Mutating a nanobody against YggL

The target is YggL, a 50S ribosome-binding protein from Butyricimonas, and the sequence used may be just one domain of it. The binding site is a face of beta strands, together with nearby loops and an acidic C-terminal tail.

Target sequence: MRKRLRKKLHKGEFQELGFSFEAVIKENVDDNGFDAWMNELGKLLNQMGLNMIGSVYSGVCGGTITRQQGRVTLKEWELLSAWLREHAQIFDQVTVGKLEDLWRDD

Starting nanobody: QVQLQESGGGLVQAGGSLRLSCAASGRTISRYSMGWFRQAPGKEREFVAAVSGISGNTYNADSVKGRFTISRDNAKNTVSLQMNSLKPEDTAVYYCAAGKGSPLDFGKRGYWGQGTQVTVSS

All structures here, and every call on whether binding rises or falls, come from computation, with no experiment to confirm them. Residues are numbered straight along each chain, not by an antibody scheme. Mutations are always in the nanobody, and target residues are identified as such. Each variant is compared with the parent, meaning the best design so far, beginning with the starting nanobody.

1. I54V with Y59H, both in CDR2, ranks about level with the parent and is not kept. Valine retains isoleucine's contacts with target S20 and T95 and adds target F21 and E22. Histidine preserves tyrosine's hydrogen bond to target E22 and its contact with target V60. The smaller side chains seem to do much the same jobs.

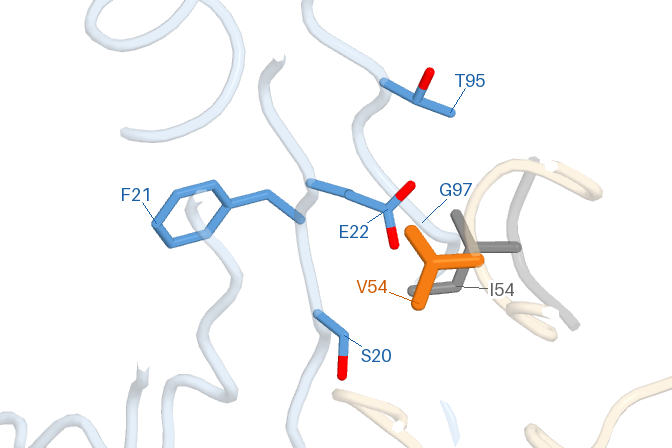
I54V near target S20, F21, E22, T95 and G97, with the old side chain gray, the new one orange and target residues blue. Only one of the repeated predictions is pictured each time, with dashes for its possible hydrogen bonds; some don't hold up in repeat predictions, and the text doesn't count them.

2. Y111W, in CDR3, leaves the prediction essentially unchanged, so the parent stays. Neither ring makes lasting contact with the target, which probably explains why the extra aromatic surface buys nothing.

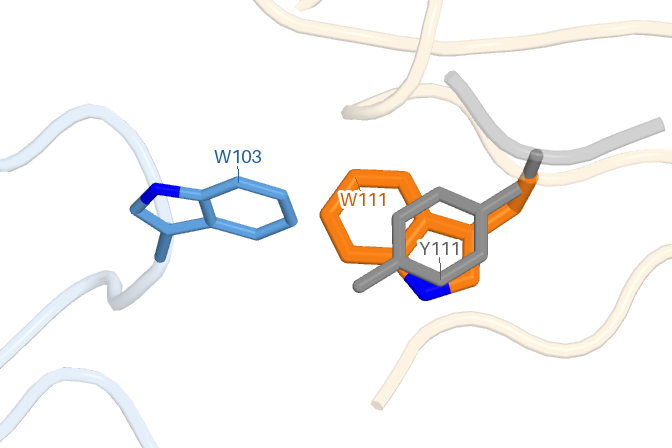
Y111W, shown with target W103.

3. Y59R scores below the parent and is dropped. Arginine turns the hydrogen bond with target E22 into a salt bridge and lies against target Y57 and V60. That sounds attractive, but nearby nanobody residues lose contacts with target Q93, Y57 and S58. The new ion pair may not repay those losses and the cost of pulling a charge out of water.

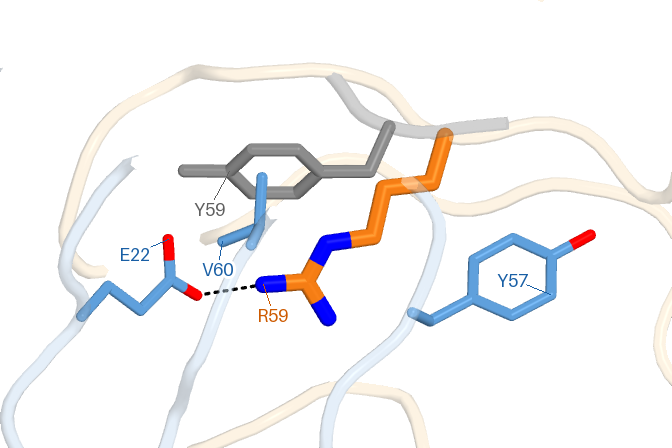
Y59R beside target E22, Y57 and V60.

4. R31D with I54K comes out about even and is not adopted. In CDR1, R31 formed salt bridges with target E100 and D105 but sat near the like-charged target K98. Aspartate gives up both bridges and only grazes that lysine. K54 trades target S20 and T95 for target G97. Gains and losses may cancel, but the pair cannot be separated here.

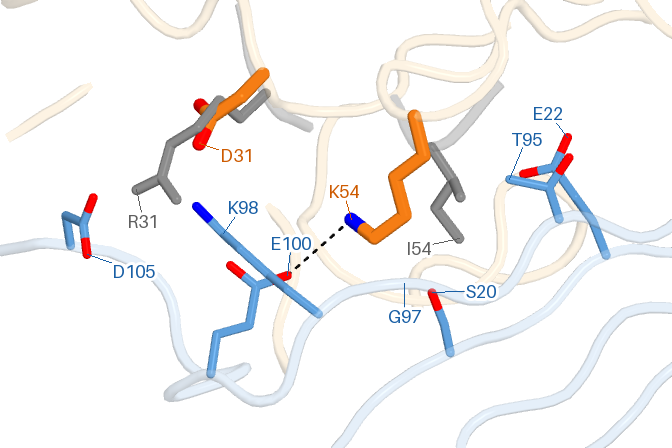
R31D and I54K with target S20, E22, T95, G97, K98, E100 and D105.

5. S102L, in CDR3, is expected to be a weaker binder and is discarded. The serine made a backbone hydrogen bond to target T64. Leucine loses it and leans against target E22, while two framework hydrogen bonds to target S58 also disappear. A bulky side chain probably keeps the loop from lying close to the strand.

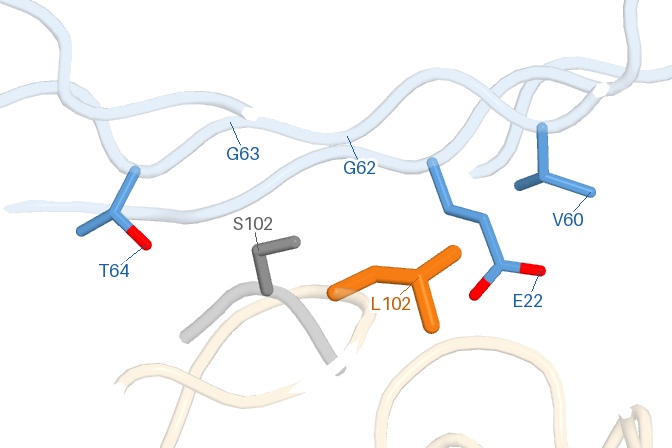
S102L among target E22, V60, G62, G63 and T64.

6. G99A makes no real difference to the ranking, and the parent stands. This CDR3 position has no persistent target contact as glycine or alanine. Some contacts shuffle elsewhere, but the added methyl appears simply to be tolerated.

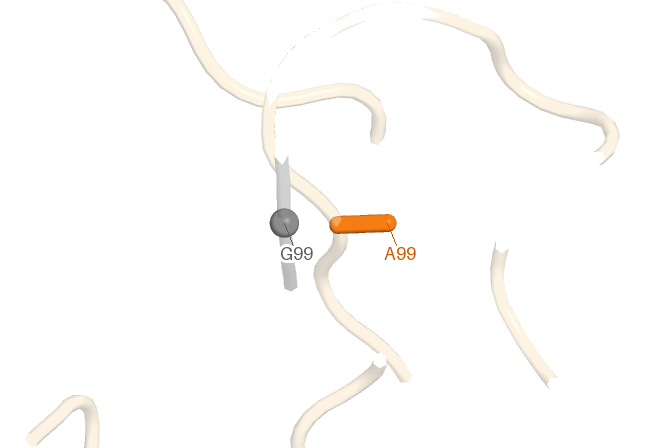
G99A, with no target residue close enough to draw.

7. I54L with L104G comes out ahead in the prediction and becomes the parent. L54 sits against target S20 and F21, where isoleucine met target S20 and T95. In CDR3, L104 rested on target S55 and V60, and glycine leaves only a glancing contact in that area. The nanobody's Y59 and P103 now reach target Y57, so removing bulk may let the neighbors settle in. Either mutation, or both, could be responsible.

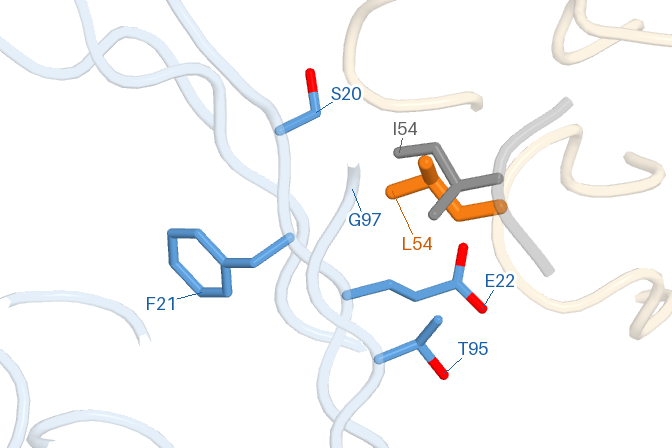
I54L near target S20, F21, E22, T95 and G97.

8. L54K with S55V ranks far lower and is rejected. Lysine leaves target S20 and F21 for target G97. Valine touches target T95 but cannot make the side-chain hydrogen bond that the nanobody's S55 gave target E22. K54 was tolerated in variant 4, which casts suspicion on the lost hydroxyl, although both the parent and the accompanying mutation differ.

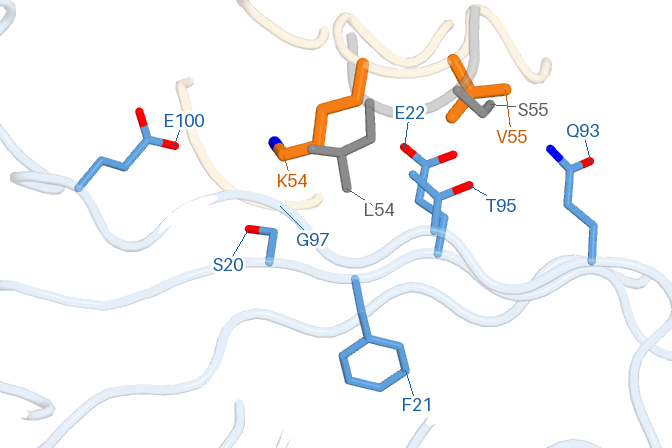
L54K and S55V with target S20, F21, E22, Q93, T95, G97 and E100.

9. Y59M scores above the parent and takes its place. Methionine gives up tyrosine's hydrogen bond and packing with target E22 but holds on to target Y57 and V60. Elsewhere, the nanobody's K100 gains a salt bridge to target D105, and its S102 a backbone hydrogen bond to target T64. Since histidine was neutral in its pair and arginine did worse, a flexible, uncharged fit to the nonpolar patch seems more useful here than bonding to the glutamate.

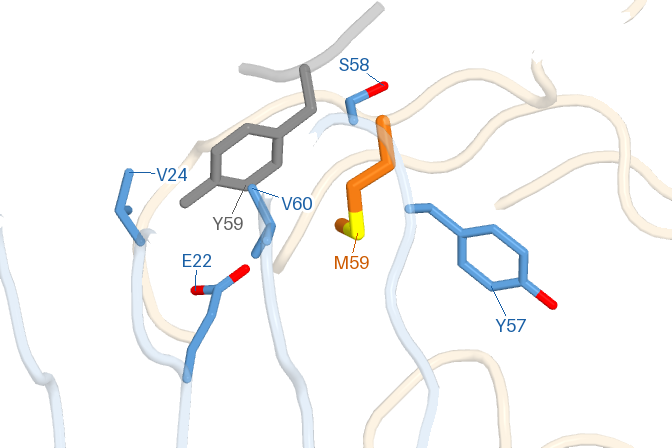
Y59M with target E22, V24, Y57, S58 and V60.

10. T28S, in CDR1, ties with the parent, near enough, and is not carried forward. Neither residue engages the target consistently, so losing a methyl group has little to disturb.

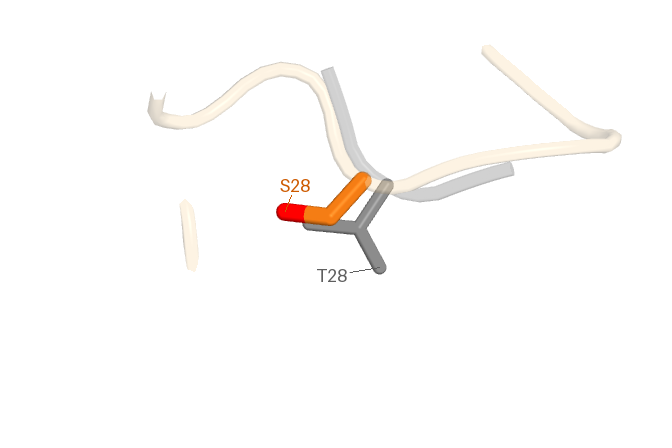
T28S, with no target residue near enough to show.

11. S52K, in CDR2, is expected to be a much weaker binder and is dropped. The serine hydrogen-bonded to target E22, and lysine might seem a natural partner for that acid. However, the variant cannot be placed reliably on the target, so there are no new contacts to read. A long, charged side chain may be hard to accommodate here.

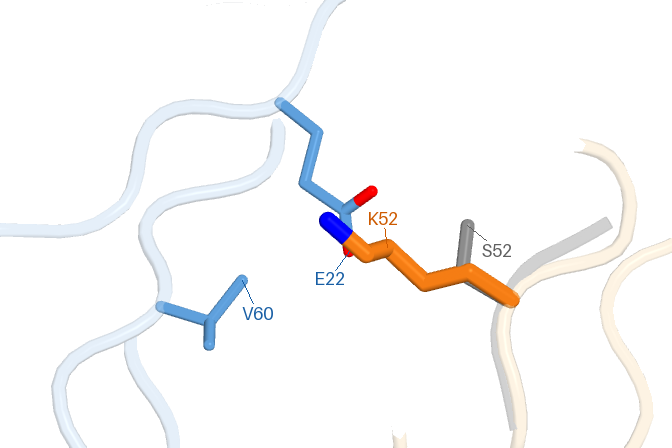
S52K near target E22 and V60, with the variant laid onto the parent's pose.

12. L54E comes out behind in the prediction, so leucine stays. Leucine lay against target F21, T95 and G97, whereas glutamate only brushes the last two. The likely costs are lost packing and a negative charge placed near target E22.

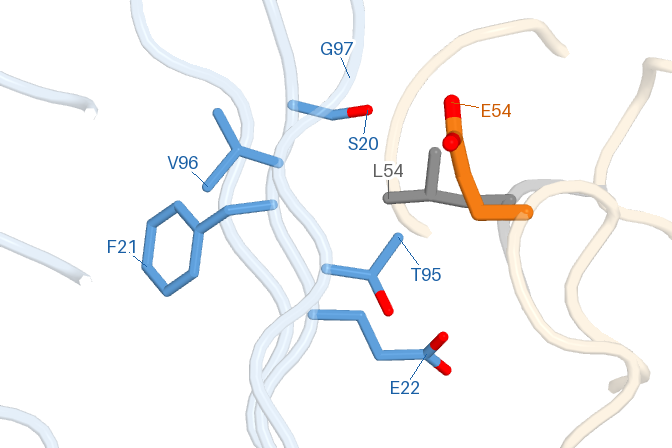
L54E with target S20, F21, E22, T95, V96 and G97.

13. Y32R, in CDR1, ranks lower and is not kept. Tyrosine's hydrogen bond to target D105 becomes a salt bridge, but the nanobody's R27 loses its own bridge to that aspartate. The two arginines appear to compete for one partner. The nanobody's L54 also slips off target T95 and G97.

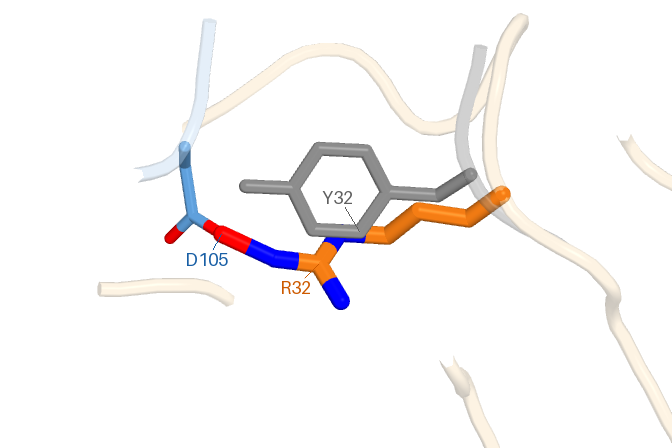
Y32R beside target D105.

14. R27M with R109Q scores far below the parent and is discarded. R27 in CDR1 formed a salt bridge with target D105. R109 in CDR3 formed one with target E16 and lay along target L102 and W103. With both charges gone, the model finds no dependable binding arrangement. These arginines plausibly anchor the nanobody at the acidic tail, though their individual shares are unknown.

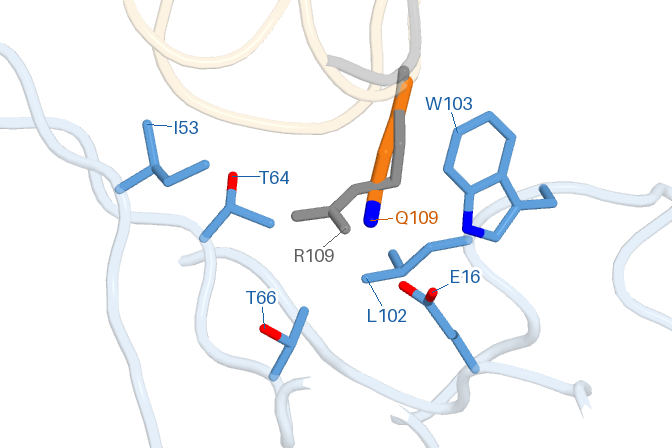
R109Q with target E16, I53, T64, T66, L102 and W103, the variant laid onto the parent's pose.

15. N57K, in CDR2, ranks about the same, leaving the parent in place. Asparagine only skimmed target E22 and V24, while lysine lies against target V24 and hydrogen-bonds to target Q93. The contacts do not explain why this brings no gain.

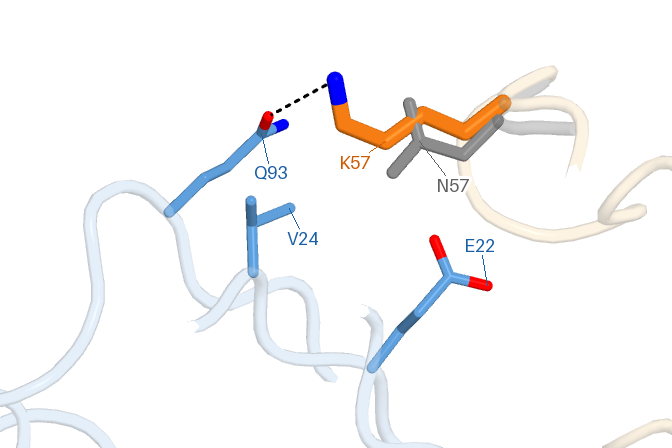
N57K near target E22, V24 and Q93.

16. S52L is expected to be a stronger binder and becomes the parent. Leucine replaces serine's hydrogen bond to target E22 with packing against the same residue, and the backbone of the nanobody's G53 and L54 now hydrogen-bonds to that glutamate. The acid thus keeps polar partners while gaining a nonpolar neighbor. Given the lysine result, the trouble there was probably charge or length, since some added bulk is accepted.

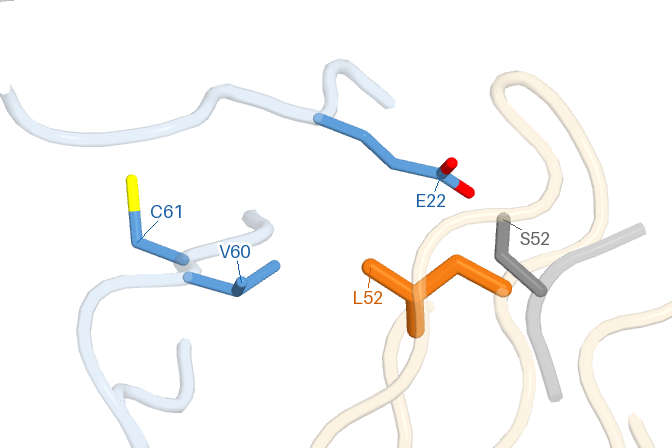
S52L with target E22, V60 and C61.

17. N57F scores roughly level with the parent and is not adopted. The ring contacts target V24, V60 and Q93 but gives up the hydrogen bond that asparagine makes to target Q93 in this parent. Together with the lysine result, this suggests a permissive position.

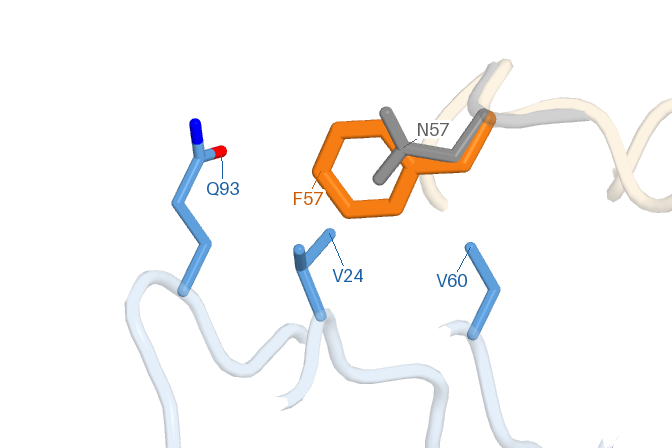
N57F beside target V24, V60 and Q93.

18. G56Y with S102N comes out far behind and is rejected. In CDR2, glycine was just within reach of target E22, and tyrosine finds no stable partner. The nanobody's S102 nestled against target G62 and G63, hydrogen-bonding to the backbone of target I53 and, through its own backbone, to target T64. Asparagine bonds instead to the backbone of target S55 and V60. Leaving the snug site probably hurts, but losing the flexible glycine may too.

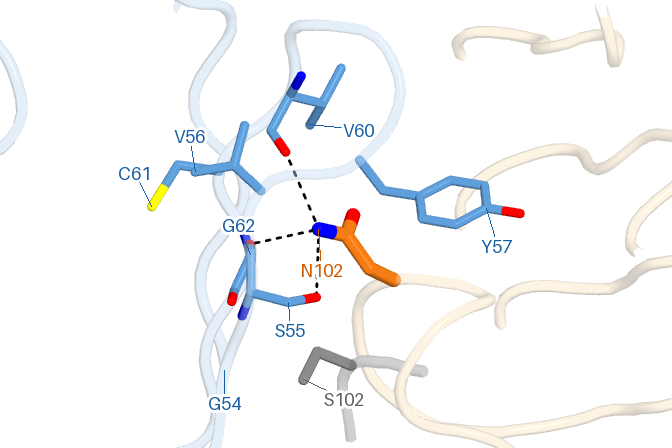
S102N with target G54, S55, V56, Y57, V60, C61 and G62.

19. Y32V with S102I ranks much lower, and the parent is retained. Valine loses tyrosine's hydrogen bond to target D105 and makes no replacement. Isoleucine abandons serine's hydrogen bonds and lies across target S55, V56, Y57 and V60, and the whole nanobody shifts. Blame cannot be divided, but the result fits the idea that position 102 has little spare room.

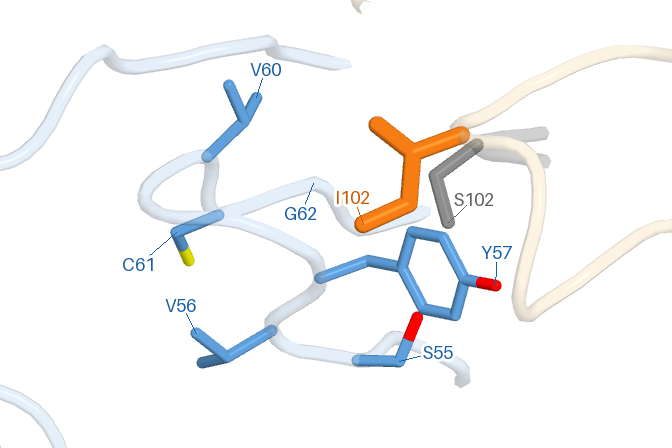
S102I with target S55, V56, Y57, V60, C61 and G62, the parent laid onto the variant's pose.

The best design overall is variant 16, carrying S52L, I54L, Y59M and L104G. It is predicted to bind far better than the starting nanobody, and its interface is modelled with confidence.

Final nanobody: QVQLQESGGGLVQAGGSLRLSCAASGRTISRYSMGWFRQAPGKEREFVAAVLGLSGNTMNADSVKGRFTISRDNAKNTVSLQMNSLKPEDTAVYYCAAGKGSPGDFGKRGYWGQGTQVTVSS

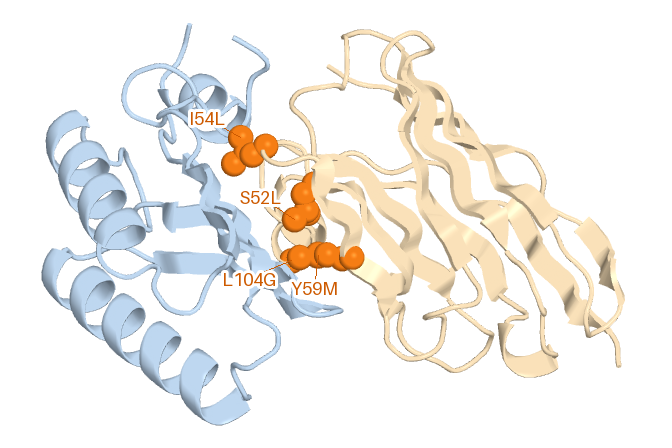
The final complex, with the target pale blue, the nanobody pale orange and side chains that differ from the start as orange spheres.

On the strand face, the predictions favor flexible nonpolar side chains. These are L52 against target E22, L54 across target S20, F21, T95 and G97, and M59 on target Y57, V60 and C61. Target E22 seems best served by neutral hydrogen bonds from the CDR2 backbone and the nanobody's S55. In CDR3, position 102 prefers its small serine against target G62 and G63. Glycine at 104 is also favored, though it was only tried alongside I54L.

Around the acidic tail, the predictions favor keeping the existing charges. The nanobody's R27 pairs with target D105, its R31 and K100 with target E100, and its R109 with target E16 while also lying along target L102 and W103. R31 appears the more negotiable of the arginines. Position 32 does best with its tyrosine hydrogen bond to target D105.

They disfavor positive charges aimed at target E22 from positions 52 or 59, an acid at 54, an extra arginine at 32, larger residues at 102, and removing R27 and R109 together. The substitutions tried at nanobody positions 28, 57, 99 and 111 make little predicted difference.